The target, an FeS assembly SUF system protein from Limosilactobacillus pontis: MNEVRQDGQIVDQIIKALQGVVDPELGIDLVNLGLIYGIDMTIDGTVTVTMTLTTMGCPITDVLRQMIETAIRKVNGVCRVRVDVVWEPAWTPARMSRLAKITLGYHG

The starting binder, a nanobody: QVQLQESGGGTVQPGGSLKLSCSAAPESFSRLQTVGWFRQAPGQEREFVAGIVLSDGSTYYADSVKGRFTISRDNAMNAVYLQMNSVKAEDTAVYYCAASPLPPREWREKNFYYWGQGTQVTVSS

Co-folded model of the target and the binder:
């Protein structure tokens, strides 16, 4: 048996689900904000979302975890969701998608 | 859901130049964070060639193409380009544009989510 391979169709559905998860303070979804650093899925249906936050000690971290878990568990084939918060590389406003920058009126 | 359009492939002599293009519809392109070029020669695994982070323009290259290839972006045309200079026989491959709405962790195939159909580059001596 070779290395575990991710199903690209399932990851696309996970990305679409995360695009529906809106940061309640910024009003922009987590993907367009550039907060999602990676998505990994194992054969047993465990999805790990690697992400960061705009500030350490964010008071809404548990709310975001729940929103992410709820959204991703709706995707067919997902059995368990893990959220791994990392601080490297640090988030900056430059990490936002062009769409998010236009939406927020950010020039920079 | 994001469709990438590749163009610019063809036959080129060793030491010559070729420019590949990768574009998407404006609304699709505006959601992308990373774009990369991968290539696959017959009987080989697909390998990373060059990548660009759309937010800040940072570029990355495989060692085999450093100094010869240049990746660039054109936000007005919603496109990314690969300028191939000083091409060698070993550059012969199908070249794929790949993109992701996520920042790159590693420049590996599995971290790119949207793929073009590929364009053939042939370096003939």
């Amino acid at each position: 048996m070779n290395e575990v391979r991710q199903d690209g169709q399932i990851v696309d559905q996970i990305i679409k689900a995360l695009q529906g998860v809106v940061d309640p303070e910024l009003g922009i979804d987590l993907v367009n904000l550039g907060l999602i650093y990676g998505i990994d899925m194992t054969i047993d249906g465990t999805v790990t979302v690697t992400m960061t936050l705009t500030t350490m000690g964010c008071p809404i971290t548990d709310v975001l975890r729940q929103m992410i878990e709820t959204a991703i568990r709706k995707v067919n084939g997902v059995c368990r969701v893990r959220v791994d918060v990392v601080w490297e590389p640090a988030w900056t406003p430059a990490r936002m998608s062009r769409l998010a920058k236009i939406t927020l009126g950010y020039h920079g | 859901q994001v469709q990438l359009q590749e163009s610019g492939g063809g036959t080129v002599q060793p030491g010559g130049s070729l420019k590949l293009s990768c574009s998407a519809a404006p609304e699709s392109f505006s959601r992308l964070q990373t774009v990369g070029w991968f290539r696959q020669a017959p009987g080989q695994e697909r390998e990373f060639v060059a990548g660009i982070v759309l937010s800040d323009g940072s570029t990355y290259y495989a060692d085999s193409v450093k100094g010869r290839f240049t990746i660039s972006r054109d936000n007005a045309m919603n496109a990314v380009y690969l300028q191939m200079n000083s091409v060698k026989a070993e550059d012969t491959a199908v070249y794929y544009c790949a993109a992701s709405p996520l920042p790159p962790r590693e420049w590996r195939e599995k971290n790119f989510y949207y793929w073009g159909q590929g364009t053939q580059v042939t370096v003939s001596s």

The site spanned a target helix bearing Val11 and Ile15, a stretch from Ile36 to Asp40 that was mostly strand, and a largely helical segment from Ala94 to Ile102. The binder's CDR3 loop covered the first two, while CDR1 and CDR2 met the third. Numbering is sequential along each chain, with no antibody scheme applied. Every structure and change in binding described here was computed, and none was measured. Each variant was compared with the incumbent, the best design up to that point.

Tyr113→Trp enlarged a CDR3 ring that rested on the target's Val11 and Ile15. The variant scored below the incumbent. It could not be placed reliably on the target, so poor accommodation of the larger ring is only a guess.

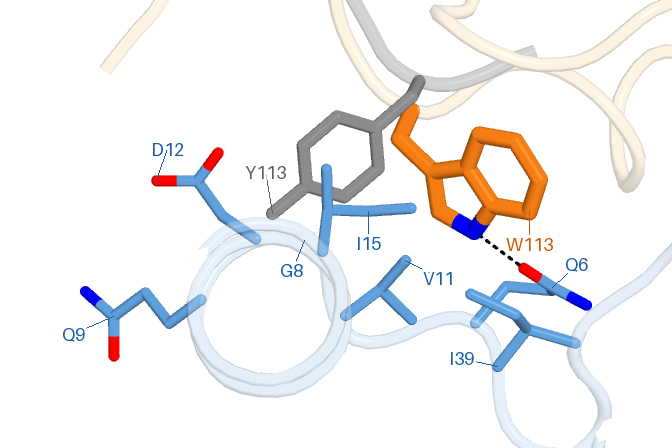
Tyr113→Trp near the target's Val11 and Ile15, with the old side chain gray, the new one orange and target residues blue. In every panel, a dashed line is a polar contact in that particular model; the text follows the consensus of the predictions, so the two can differ.

Arg31→Leu replaced a CDR1 side chain lying against the target's Leu99. Predicted binding was about the same. Leucine only grazed the target's Gln19, and the binder shifted, losing Ser30's backbone hydrogen bonds to the target's Arg98 and Leu99. New CDR3 contacts with the target's Ile15 and Arg95 may have compensated.

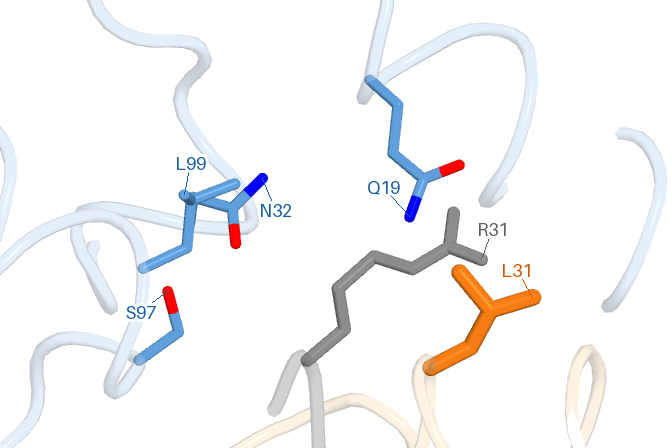
Arg31→Leu with the target's Gln19, Asn32 and Leu99.

Arg105→Pro removed the CDR3 side chain that formed a salt bridge with the target's Asp40. The variant scored level with the incumbent. Proline settled against the target's Tyr37 and Pro89 in a shifted pose, again without Ser30's bonds. The salt bridge seemed replaceable when other contacts formed.

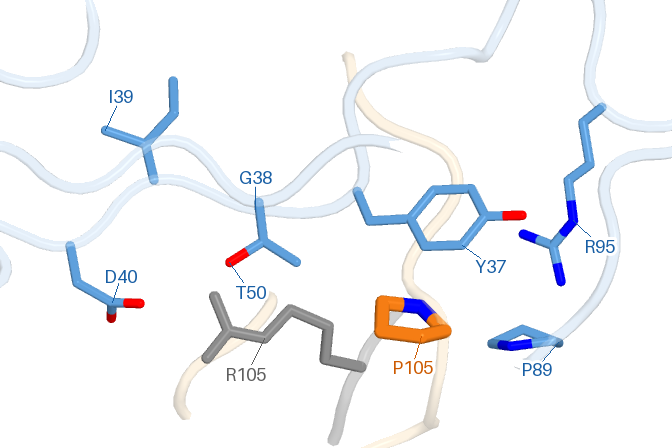
Arg105→Pro with the target's Tyr37, Asp40 and Pro89.

Val53→Asp put a negative charge at a CDR2 position that had no lasting target contact. The mutation was predicted to stabilize the complex and was carried forward. Aspartate formed a salt bridge with the target's Arg95, which probably outweighed the hydrogen bonds lost from the binder's Ser55 to the target's Ala94 and from its framework Asn75 to the target's Arg98.

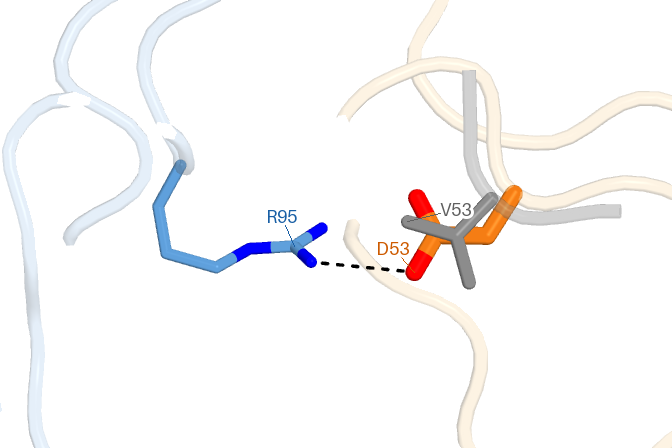
Val53→Asp with the target's Arg95.

Tyr113→Arg exchanged the ring on the target's Val11 and Ile15 for a long, charged side chain. It was computed to be neutral. Arginine kept both contacts and hydrogen-bonded to the backbone of the target's Gly8. Its hydrocarbon stem and flat tip could apparently stand in for the ring.

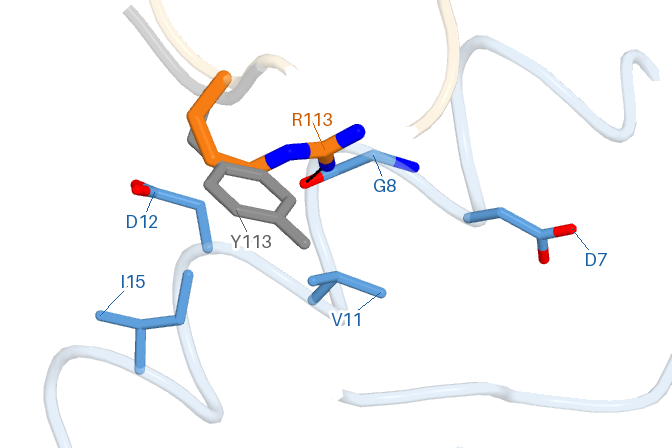
Tyr113→Arg with the target's Gly8, Val11 and Ile15.

Ser55→Glu lengthened a CDR2 residue that, in the incumbent, touched and hydrogen-bonded to the target's Arg95. The variant was expected to be a weaker binder. Glutamate made no salt bridge and merely brushed the target's Ser97 and Arg98, while the binder moved and Ser30's backbone bonds broke. A nearby positive charge was evidently not enough, perhaps because the longer side chain did not fit.

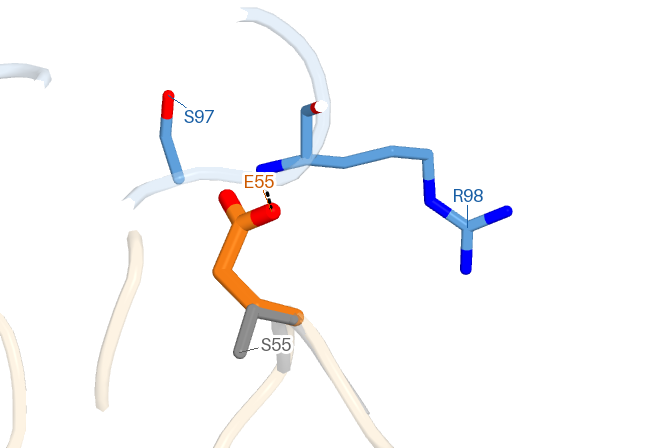
Ser55→Glu with the target's Ser97 and Arg98, the old binder laid onto the new pose.

Arg31→Tyr put a ring where arginine met the target's Leu99. This was computed to be unfavorable. Tyrosine found no stable partner, Ser30 lost its hold on Leu99, and the binder's Gln33 lost its hydrogen bond to the target's Arg95 backbone. The ring probably unsettled the neighboring parts of CDR1.

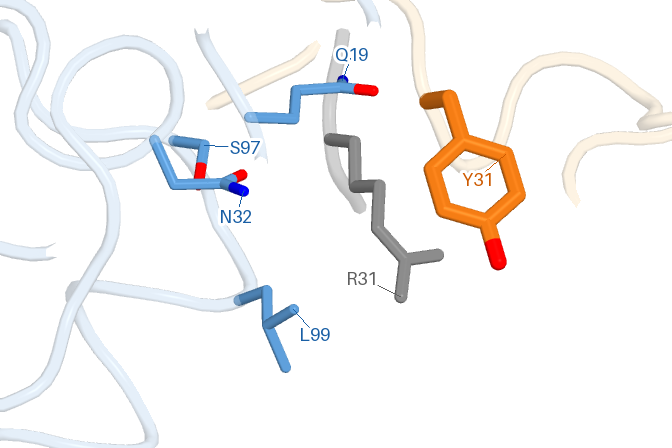
Arg31→Tyr with the target's Gln19, Asn32 and Leu99.

Pro104→Asp changed a CDR3 residue that only skimmed the target's Arg95. It was predicted to destabilize the complex severely. Aspartate made no lasting contact, and the salt bridges from the binder's Asp53 and Arg105 to the target's Arg95 and Asp40 disappeared. Proline restricts the backbone, so its likely job was to shape the loop, a role that contacts alone would hide.

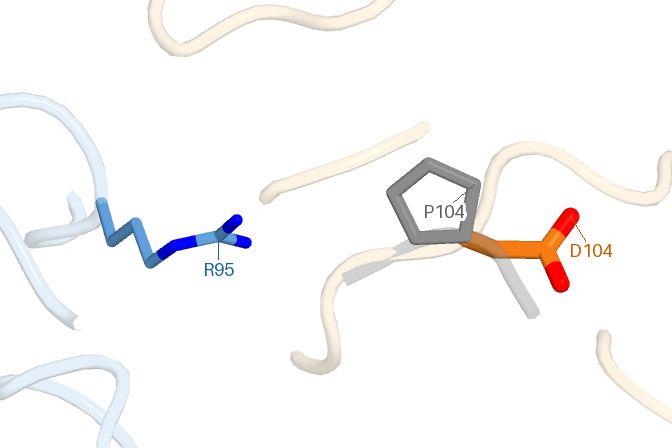
Pro104→Asp with the target's Arg95.

Pro103→Gly removed the adjacent ring, which lay on the target's Tyr37 and Arg95. The variant scored below the incumbent. Glycine made a backbone hydrogen bond to Arg95, but the packing vanished, the pose shifted and Ser30's bonds were lost. Proline probably supplied both stiffness and a nonpolar face suited to an aromatic partner.

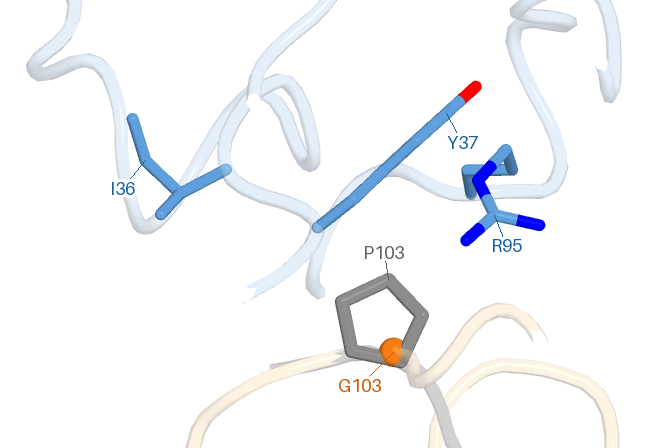
Pro103→Gly with the target's Tyr37 and Arg95.

Tyr113→Lys placed a flexible, charged side chain at the position covering the target's Val11 and Ile15. A much weaker binder was expected. Lysine touched Ile15 and the target's Asp12 but left Val11. Since arginine had been tolerated, charge alone was an unlikely cause. Covering both hydrophobic residues may have mattered more, although the contacts hardly explain so large a drop.

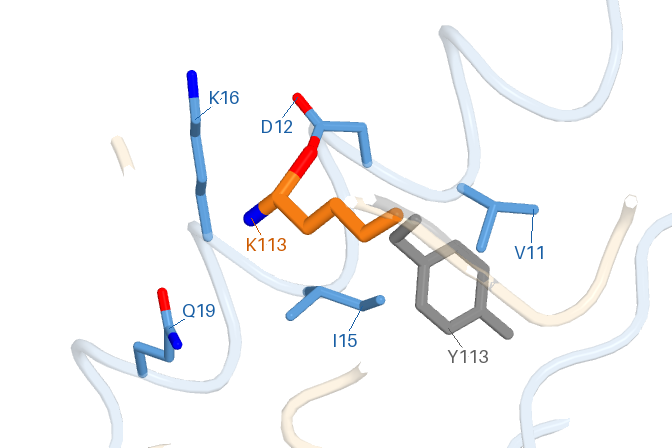
Tyr113→Lys with the target's Val11, Asp12 and Ile15.

Ser55→Tyr replaced the small residue hydrogen-bonded to the target's Arg95 with an aromatic one. The mutation was computed to be unfavorable. Tyrosine spread across the target's Arg95, Met96 and Ser97, but the binder shifted and Ser30's bonds broke. Glutamate had displaced the binder too, suggesting that this position lacked room for large side chains.

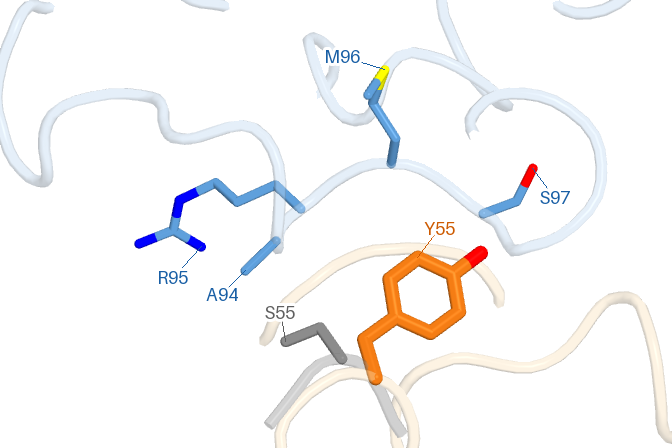
Ser55→Tyr with the target's Arg95, Met96 and Ser97.

Ser30→Ile changed the CDR1 residue that touched the target's Leu99 and made backbone hydrogen bonds to both it and Arg98. The variant scored above the incumbent and replaced it, with Asp53 retained. Isoleucine preserved the bonds and now packed against Arg98 as well. Its branched hydrocarbon probably suited the leucine and the arginine's nonpolar stem.

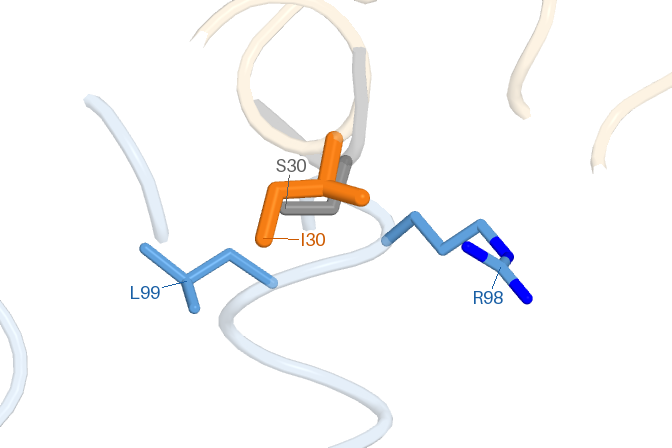
Ser30→Ile with the target's Arg98 and Leu99.

Arg31→Asn shortened the side chain resting on the target's Leu99. This was predicted to destabilize the complex. Asparagine made only glancing contact with the target's Asn32 and Leu99, and the bonds from the binder's Ile30 and Gln33 to the target's Arg98 and Arg95 were lost. It may have been too short to support the loop.

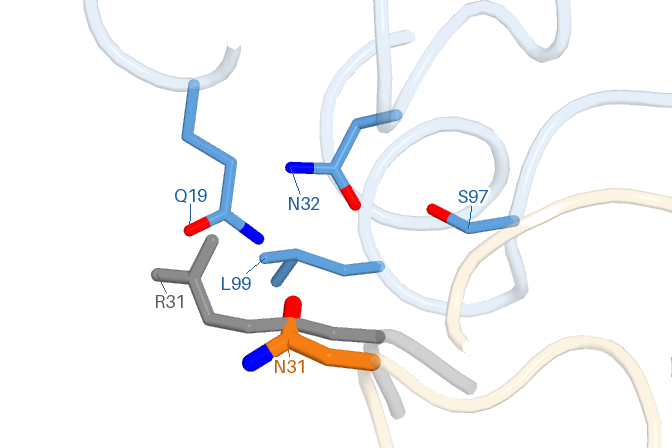
Arg31→Asn with the target's Asn32 and Leu99.

Thr34→Ala trimmed a CDR1 residue with no persistent target contact. Predicted binding hardly changed. Alanine also stayed clear of the target, while the binder's Arg105 gave up the target's Asp40 and Gly38 for Tyr37. Once more, that salt bridge appeared dispensable.

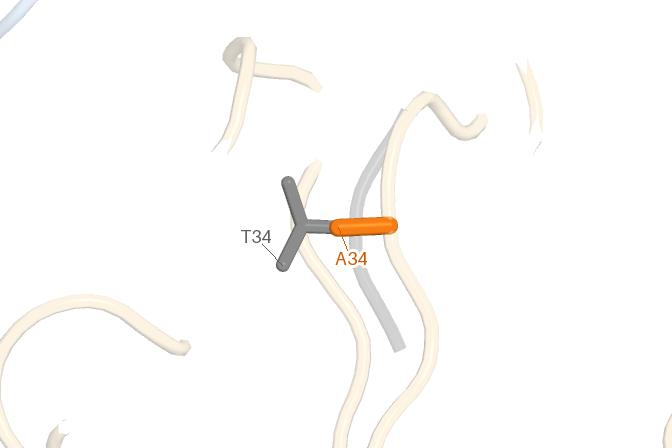
Thr34→Ala, with no target residue close enough to be drawn.

Arg31→His offered the target's Leu99 a compact ring in place of arginine's long chain. The variant scored below the incumbent. Histidine scarcely reached Leu99, and a new salt bridge between the binder's Lys110 and the target's Asp40 apparently did not compensate. Like tyrosine, this ring seemed a poor fit.

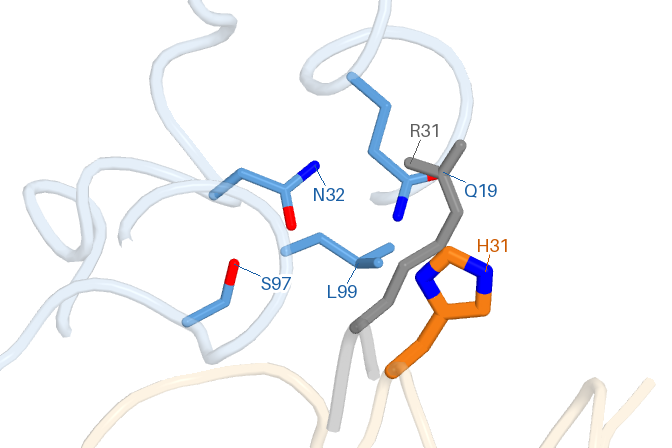
Arg31→His with the target's Asn32 and Leu99.

Gln33→Leu removed a CDR1 amide that hydrogen-bonded to the target's Arg95 backbone and lay against its Ser97. The variant was expected to be a far stronger binder and became the incumbent, keeping Ile30 and Asp53. Leucine retained the Ser97 contact, but both the hydrogen bond and Asp53's salt bridge were gone. These contacts do not explain the gain. One possibility is that leucine cost less to bury, since an amide must shed bound water.

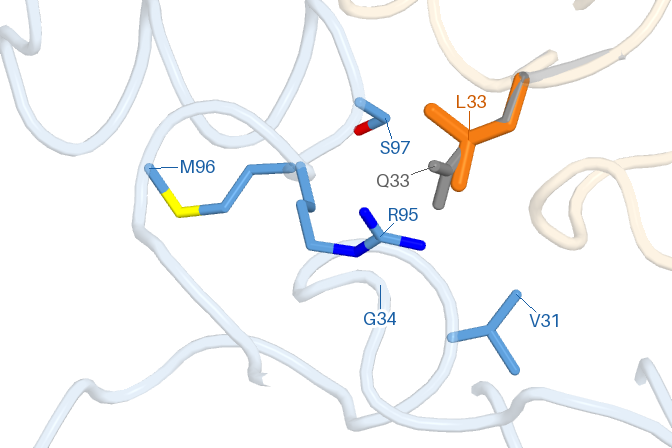
Gln33→Leu with the target's Val31, Arg95 and Ser97.

Ile30→Phe enlarged the hydrophobic side chain on the target's Arg98 and Leu99. It was computed to be unfavorable. Phenylalanine kept the backbone bonds and even reached the target's Ile102, but the binder's Asn75 lost contact with Arg98. The ring may have crowded a space that isoleucine filled well.

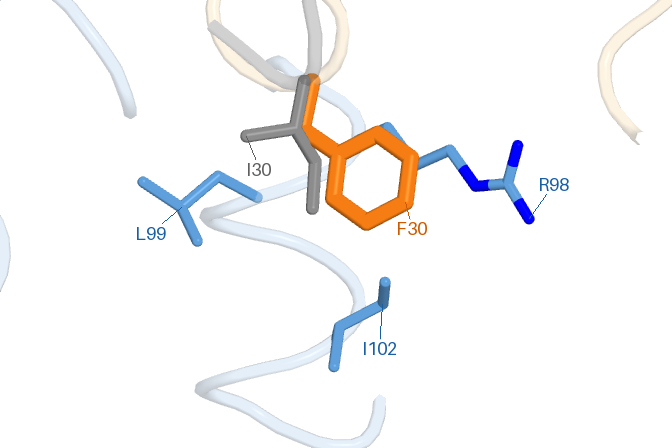
Ile30→Phe with the target's Arg98, Leu99 and Ile102.

Arg31→Gln took the charge off the residue lying on the target's Leu99. The variant scored about the same as the incumbent. Glutamine kept that contact and hydrogen-bonded to the target's Asn32. Together with the neutral result for leucine, this suggested that charge was unnecessary and that a flexible side chain of moderate length or more was enough.

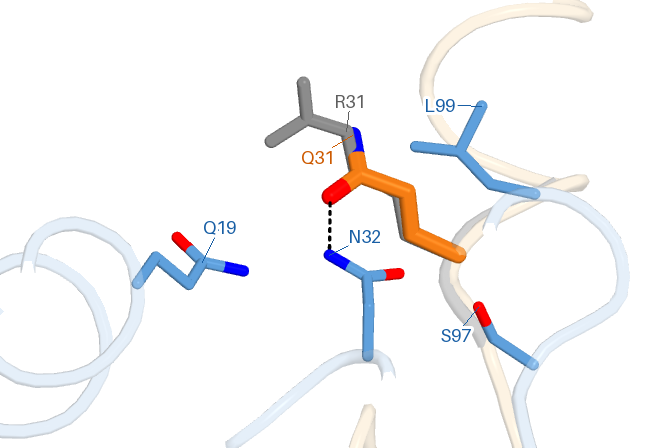
Arg31→Gln with the target's Asn32 and Leu99.

Pro101→Phe changed a CDR3 residue nestled against the target's Ile15 and Val31. It was predicted to leave stability essentially unchanged. Phenylalanine kept Ile15 but lost Val31, a loss perhaps offset by new contacts from the binder's Gln1 and Tyr114 to the target's Asp12.

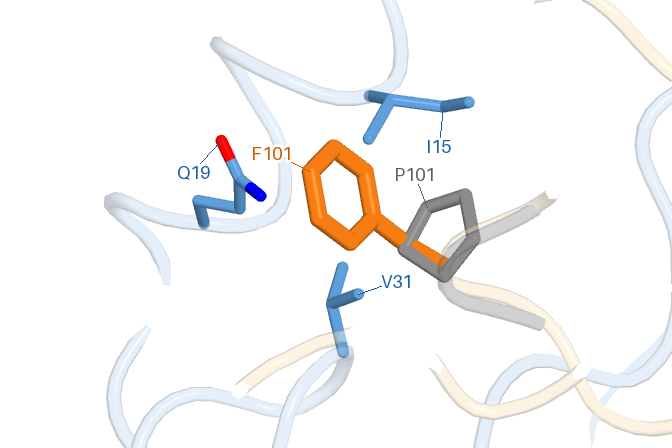
Pro101→Phe with the target's Ile15 and Val31.

The best design overall carried Ser30→Ile + Gln33→Leu + Val53→Asp. It scored far above the starting nanobody, and its interface was predicted with confidence.

The final sequence: QVQLQESGGGTVQPGGSLKLSCSAAPESFIRLLTVGWFRQAPGQEREFVAGIDLSDGSTYYADSVKGRFTISRDNAMNAVYLQMNSVKAEDTAVYYCAASPLPPREWREKNFYYWGQGTQVTVSS

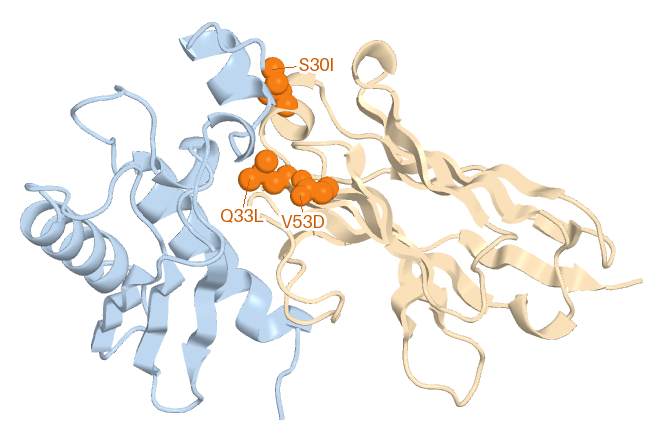
The whole final complex, with the target pale blue, the binder pale orange and the side chains that differ from the start as orange spheres.

Against this target, the predictions favored medium-sized aliphatic side chains in CDR1. The binder's Ile30 packed on the target's Arg98 and Leu99 while hydrogen-bonding backbone to backbone, and Leu33, the largest single gain, lay on the target's Ser97. Between them, position 31 accepted arginine, glutamine or leucine. In CDR2, the predictions favored a small residue at 55 and aspartate over valine at 53, although that aspartate's salt bridge to the target's Arg95 did not survive into the final design.

In CDR3, they favored keeping Pro103 on the target's Tyr37, Pro104 beside it, and tyrosine or arginine at 113 to cover the target's Val11 and Ile15. Position 101 took proline or phenylalanine against that same Ile15. The binder's Leu102 packed on the target's Ile36, Gly38 and Ile39 but was never varied, and the salt bridge to the target's Asp40 seemed optional.

The changes predicted to hurt, and so to avoid, were phenylalanine at binder position 30, rings or asparagine at 31, large side chains at 55, glycine at 103, aspartate at 104, and tryptophan or lysine at 113.